Changing a minibinder against bacterial cytochrome c

Our target was a bacterial cytochrome c, with this sequence: MASGDNMKYGNEFAKLLLAGGFGLLFFCSTGSTALASAPKTGETGFTEHCAACHPAGGNIINPDRTLLRRDREKHGIKSAPDIVRIMRKPGEGMIAFDKNIITDKQAKEIADYIIKTFN

The minibinder started out as: QAKRVKRLWKKNHKFFYKVVKNAPSVKEKMYANLMTQLAKKFAKDNGRIDKLSVDAFEEALEKFKALNPKSADAKKFIKIMEEFLKLMKKAV

Every structure and outcome here came from a computer prediction, with nothing measured at the bench.

The first mutant, with K29I, N33A and K40M, was predicted to bind far more weakly than the baseline, our starting design. On the binder's second helix, Lys29 and Asn33 had rested against the target's Ile95, and Asn33 had hydrogen-bonded to the backbone of target Gly93. Lys40 had no consistent partner. The mutant could not be placed reliably on the target. Alanine cannot make that side-chain hydrogen bond, but with three changes together we could not single out a cause.

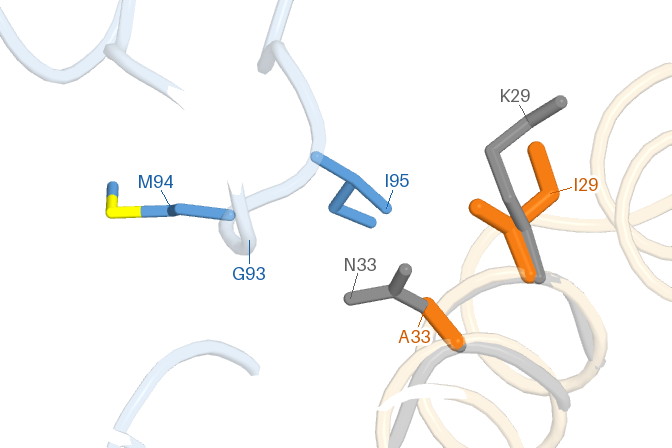
N33A and K29I are overlaid on the earlier design's pose near target Gly93, Met94 and Ile95, with old side chains gray, new ones orange and target residues blue. In every panel, a dashed line is a polar contact in that particular model; the text follows the consensus of the predictions, so the two can differ.

With M30L in place, the target was predicted to be engaged better than by the baseline. Met30, on the same helix, had lain against the target's His49 and Ala52, whereas Leu30 met target Ile95. A shorter, branched hydrophobic side chain may simply have fitted well beside that isoleucine. This mutant became the baseline.

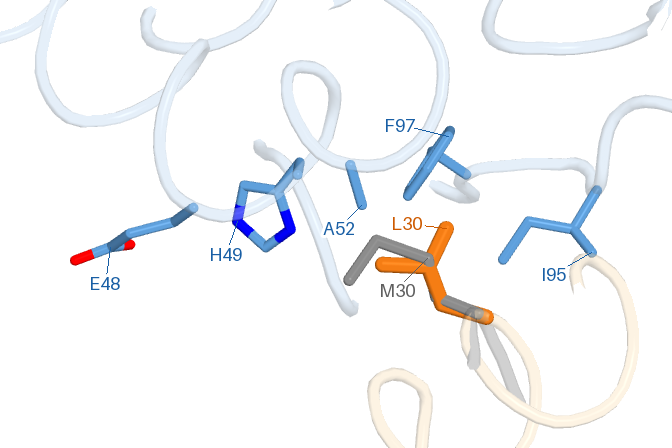
M30L is shown with target His49, Ala52 and Ile95.

For L30F, N33E and Q37L together, predicted binding strength was far lower than for the baseline. Leu30 had touched target Ile95, Asn33 had bonded to the Gly93 backbone, and Gln37 had lain against Ile61 and Gly93. No dependable binding arrangement emerged. Added bulk, a new negative charge or the loss of an amide could each have been responsible.

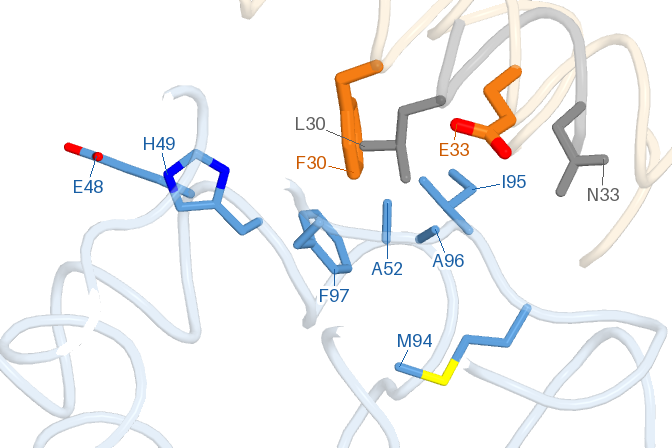
L30F and N33E are shown with target His49, Ala52, Met94 and Ile95.

The binder with V26H was a comparable hit to the baseline in the prediction. Val26, early in the second helix, had contacted the target's Phe97 and Ile101. Histidine kept those partners, and its ring also reached Ile95. The wider contact brought no clear gain, so we kept valine for the moment.

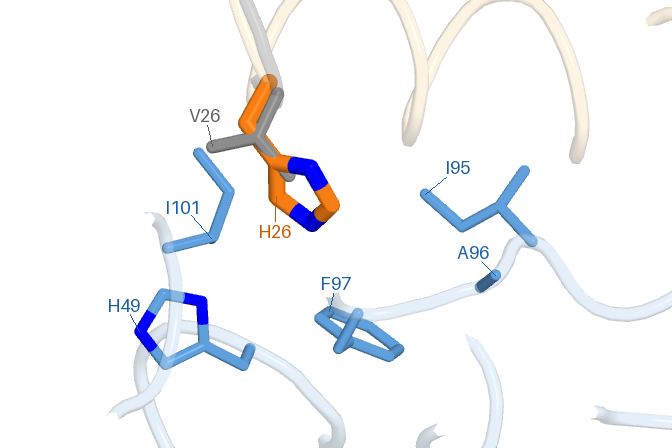
V26H is shown with target Ile95, Phe97 and Ile101.

With E28Q, the modelled binder engaged the target about as well as the baseline did. Neither Glu28 nor Gln28, on the second helix, made lasting contact with the target, which probably explains why removing the charge mattered so little. The baseline stayed as it was.

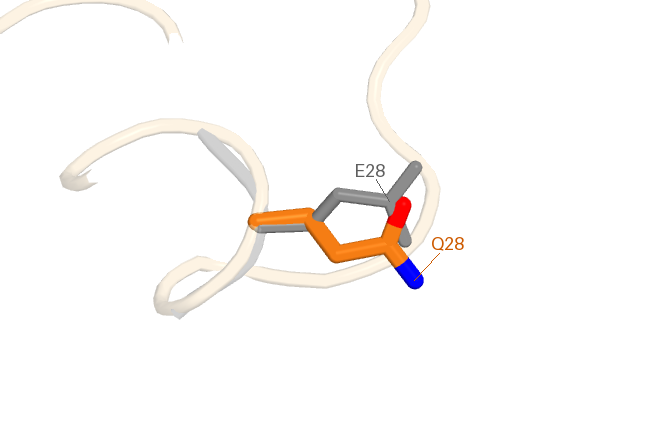
E28Q is shown with the old binder overlaid on the new pose and no target residue near enough to draw.

Next came L30Y, S53F and A56L, for which computed binding fell far below the baseline. Besides replacing Leu30 next to target Ile95, this mutant altered the binder's third helix, where Ser53 had grazed target Ile60 and Ala56 had rested on it. The model found no convincing placement. All three side chains had grown, so crowding was plausible, though we could not say where.

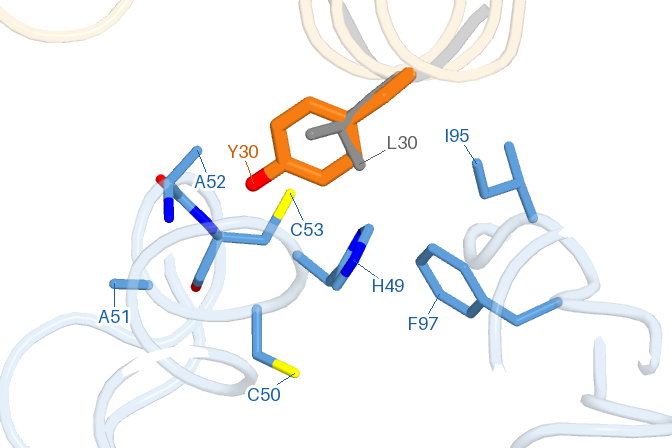
L30Y is overlaid on the earlier design's pose near target His49, Ala52, Cys53 and Ile95.

The binder with K29Y was predicted to be a far weaker hit than the baseline. Lys29 had lain against target Ile95, and with tyrosine there the complex had no reliable arrangement. Lysine offers a slender, flexible hydrocarbon stem with a charged tip. A rigid, uncharged ring was apparently no substitute, although we could not tell whether shape or charge mattered more.

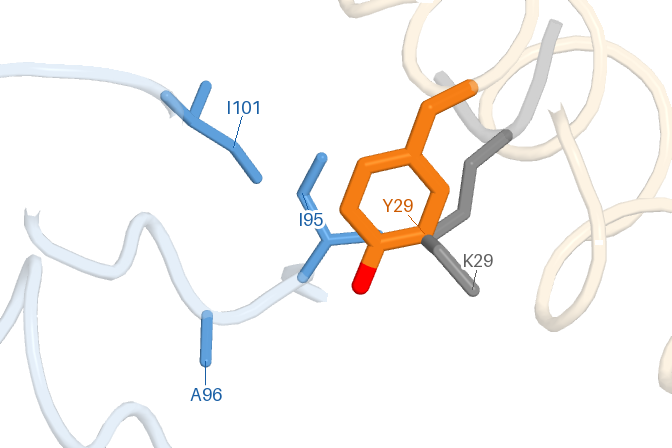
K29Y is shown with target Ile95, Ala96 and Ile101.

With V26S, Q37E and A56V, predicted engagement was worse than with the baseline. Ser26 still touched target Ile101 but lost valine's contact with Phe97. Glu37 kept glutamine's partners, Ile61 and Gly93, and Val56 stayed on Ile60, while the binder's Leu38 came away from Ile60. Thinner hydrophobic cover at either end of the site may have hurt, as might the new charge. We kept none of these changes.

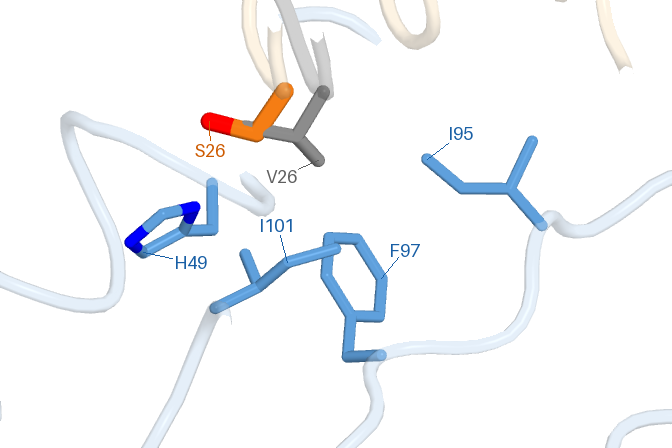
V26S is shown with target Ile95, Phe97 and Ile101.

For V26H, Q37N and K41R, computed binding strength seemed level with the baseline. His26 again added target Ile95, and Asn37 kept Ile61 and Gly93. Farther along the second helix, Lys41 had hydrogen-bonded to the backbone of target Ile60; arginine preserved that bond and also leaned on Pro63. Meanwhile the binder's Leu34 shifted from Ile61 to Ile60, and its Ala56 left Ile60. Gains and losses may have cancelled, and the baseline stood.

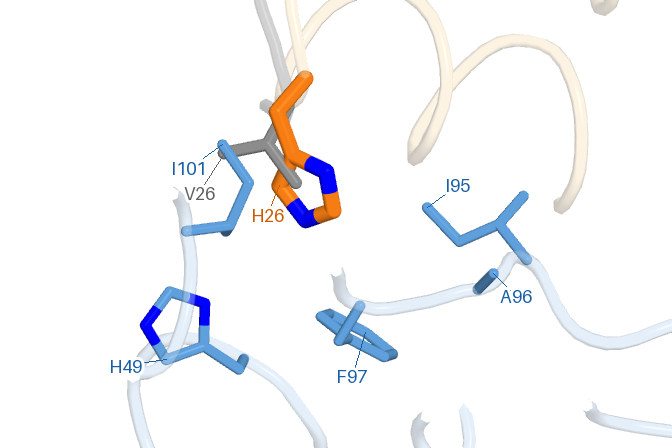
V26H is shown with target His49, Ile95, Phe97 and Ile101.

The binder carrying L30N came out as a weaker predicted hit than the baseline. Asn30 retained leucine's contact with target Ile95 and even added a hydrogen bond to the backbone of His49. So why the decline? An amide must shed water to enter an interface, and the new bond probably did not repay that cost and the loss of leucine's hydrophobic surface.

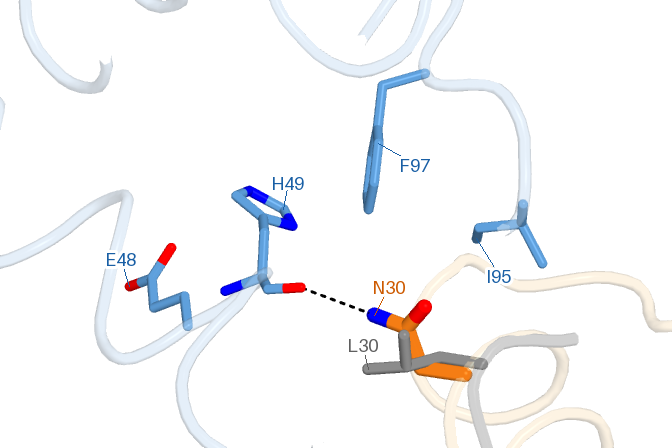
L30N is shown with target His49, Ile95 and Phe97.

With V26H, L38V and K41R in place, the target was predicted to be engaged better than by the baseline. His26 spanned target Ile95, Phe97 and Ile101, Val38 took over leucine's contact with Ile60, and Arg41 kept the backbone bond while adding Pro63. The binder's Leu34 again moved from Ile61 to Ile60 and Ala56 left Ile60, while its Leu52 picked up target Pro55.

Recall that V26H and K41R had given no gain alongside Q37N. That hinted at a benefit from the smaller Val38, but L38V was never tried alone, so the credit belonged to the combination. All three changes entered the baseline.

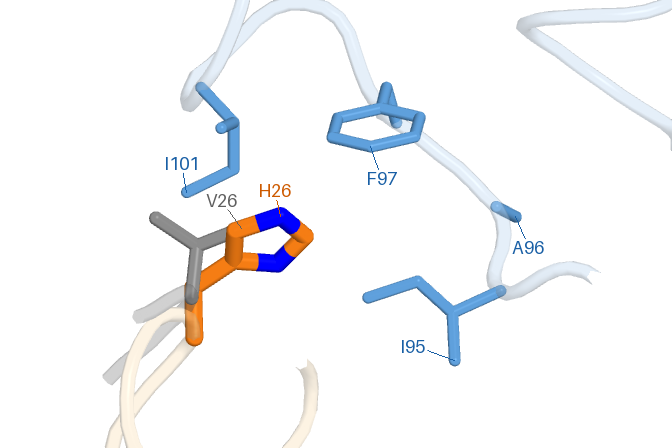
V26H is shown with target Ile95, Ala96, Phe97 and Ile101.

For Q37N on its own, predicted binding strength was about level with this new baseline. The shorter amide still met target Ile61 but no longer reached Gly93, suggesting that this particular contact contributed little. We stayed with glutamine.

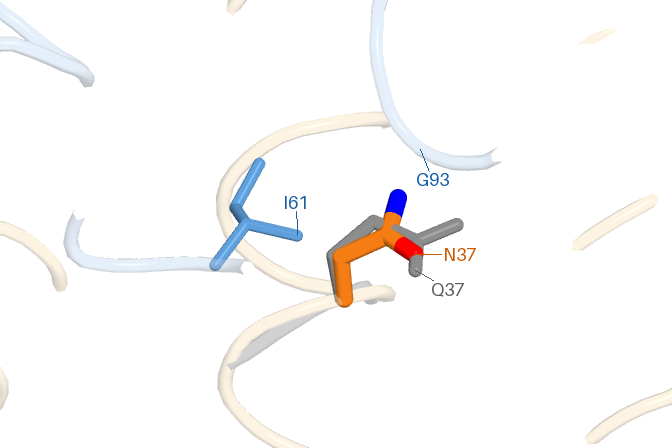
Q37N is shown with target Ile61 and Gly93.

The binder with S53E was predicted to bind more weakly than the baseline. Like serine, Glu53 only brushed target Ile60, but its neighbors rearranged. The binder's Ala56 regained Ile60, while Val38 lost it, Arg41 lost its backbone hydrogen bond, and Leu52 left target Pro55. A carboxylate beside that hydrophobic side chain may have unsettled the fit around the whole loop.

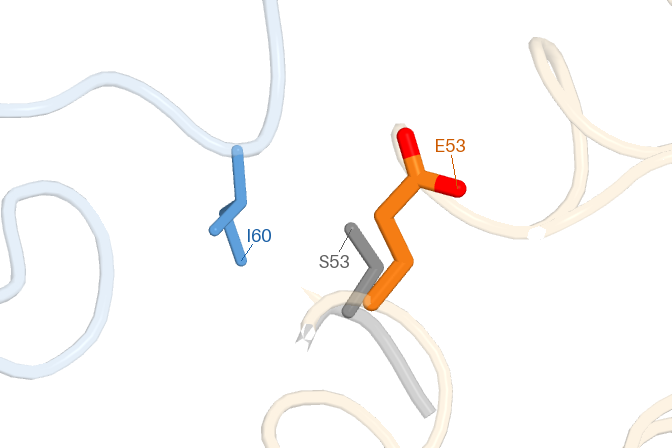
S53E is shown with target Ile60.

With S53V, modelled engagement of the target was better than with the baseline. Where serine had only skimmed target Ile60, valine settled against it, although the binder's Leu52 lost Pro55. A compact hydrophobic group seemed to suit this isoleucine better than either a hydroxyl or a charge. Val53 was carried forward into the baseline.

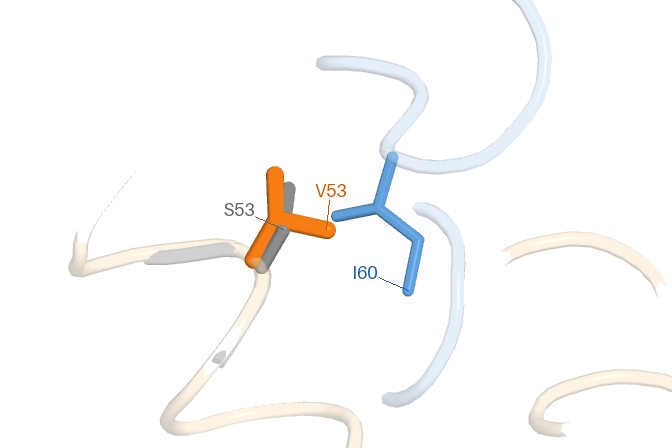
S53V is shown with target Ile60.

For L34Y, expected binding strength was far lower than for the baseline. Leu34 had sat in the middle of the second helix's binding face, against the target's Ala52, Cys53 and Ile60. With tyrosine, the model could not settle on a trustworthy complex. That spot probably had too little room for a long ring with a polar tip.

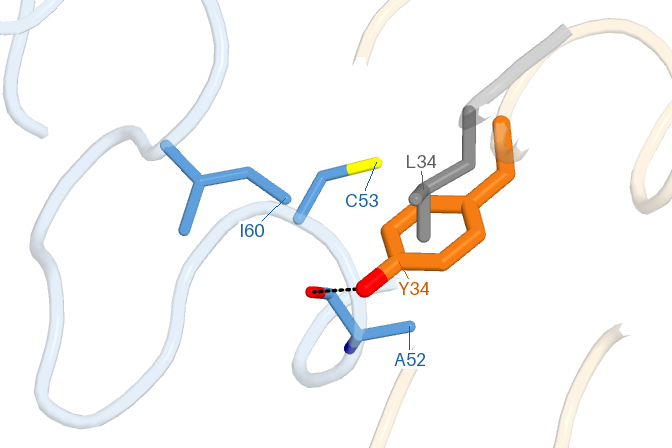
L34Y is shown with target Ala52, Cys53 and Ile60.

The binder with R41Y was a far weaker predicted hit than the baseline. Arg41 had bonded to the backbone of target Ile60 and rested on Pro63. Tyr41 did neither and only grazed Ile61, and the binder's Val38 lost Ile60 as well. The long, flexible hydrogen-bond donor may have been holding this end of the helix against the target's loop.

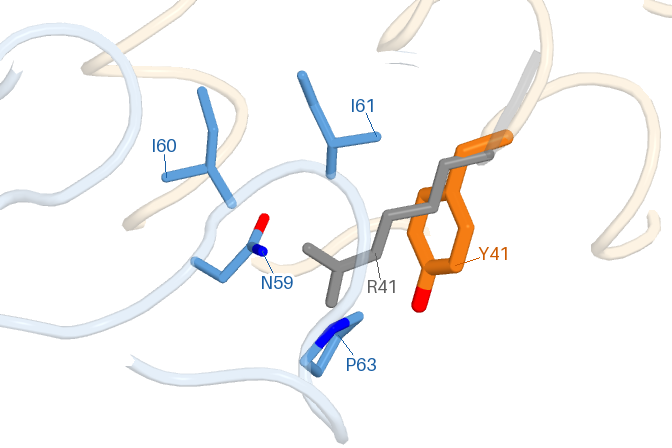
R41Y is shown with target Asn59, Ile60, Ile61 and Pro63.

With L30I, V38I and R41G, the target was predicted to be engaged far worse than by the baseline. Ile30 touched target His49 instead of Ile95, Ile38 stayed on Ile60, and Gly41 had no stable contact. The binder's Leu34 gained Ile61, but Val53 lost Ile60. Losing arginine's bond was a likely contributor, as with R41Y, and glycine can also loosen a helix, but the three changes could not be separated.

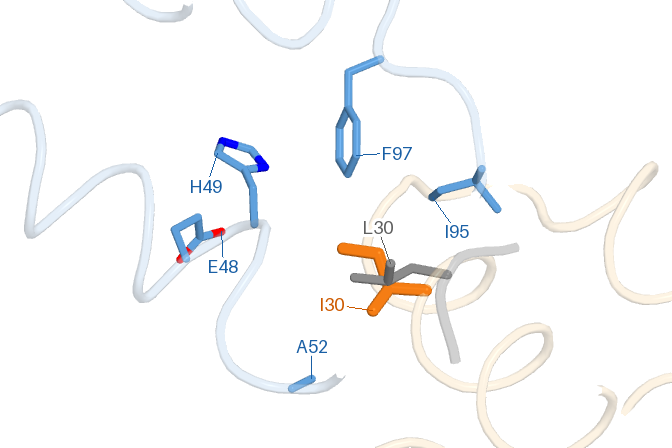
L30I is shown with target His49, Ala52, Ile95 and Phe97.

The best design overall therefore carried V26H, M30L, L38V, K41R and S53V. It was predicted to bind far better than the starting design, with a confidently modelled interface. That model also showed a salt bridge between the binder's Lys40 and the target's Glu92, which we could not trace to any one change.

Its sequence was: QAKRVKRLWKKNHKFFYKVVKNAPSHKEKLYANLMTQVAKRFAKDNGRIDKLVVDAFEEALEKFKALNPKSADAKKFIKIMEEFLKLMKKAV

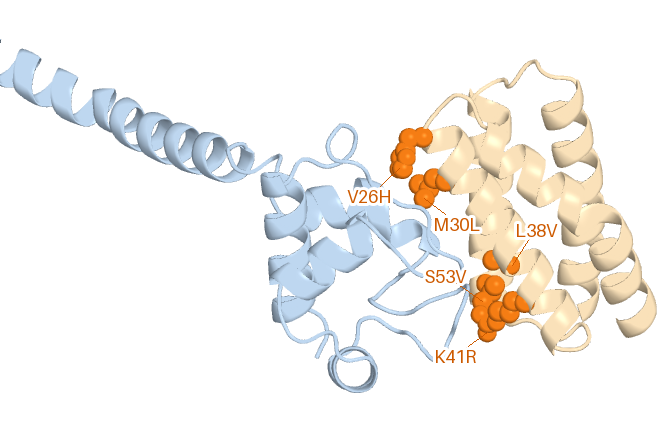
The final complex is shown with the target pale blue, the binder pale orange and the side chains that differ from the start as orange spheres.

So what did this target want? The predictions favored a helix bridging two largely hydrophobic loop patches, one around target Ile95 and the other around Ile60. At the first, they favored leucine at binder position 30 and the flexible Lys29, with Asn33 bonded to the backbone of target Gly93, though Asn33 was never changed alone. Either valine or histidine at position 26 covered target Phe97 and Ile101.

At the second patch, they favored compact hydrophobic side chains around target Ile60, namely the binder's Leu34, Val38 and Val53. Position 41 did best with a long donor, lysine or arginine, that reached the Ile60 backbone, and position 37 accepted either amide. The predictions argued against tyrosine at binder positions 29, 34 and 41, asparagine at 30 and glutamate at 53. An extra contact or hydrogen bond did not by itself improve predicted binding; the side chain also had to suit its neighbors in size and polarity.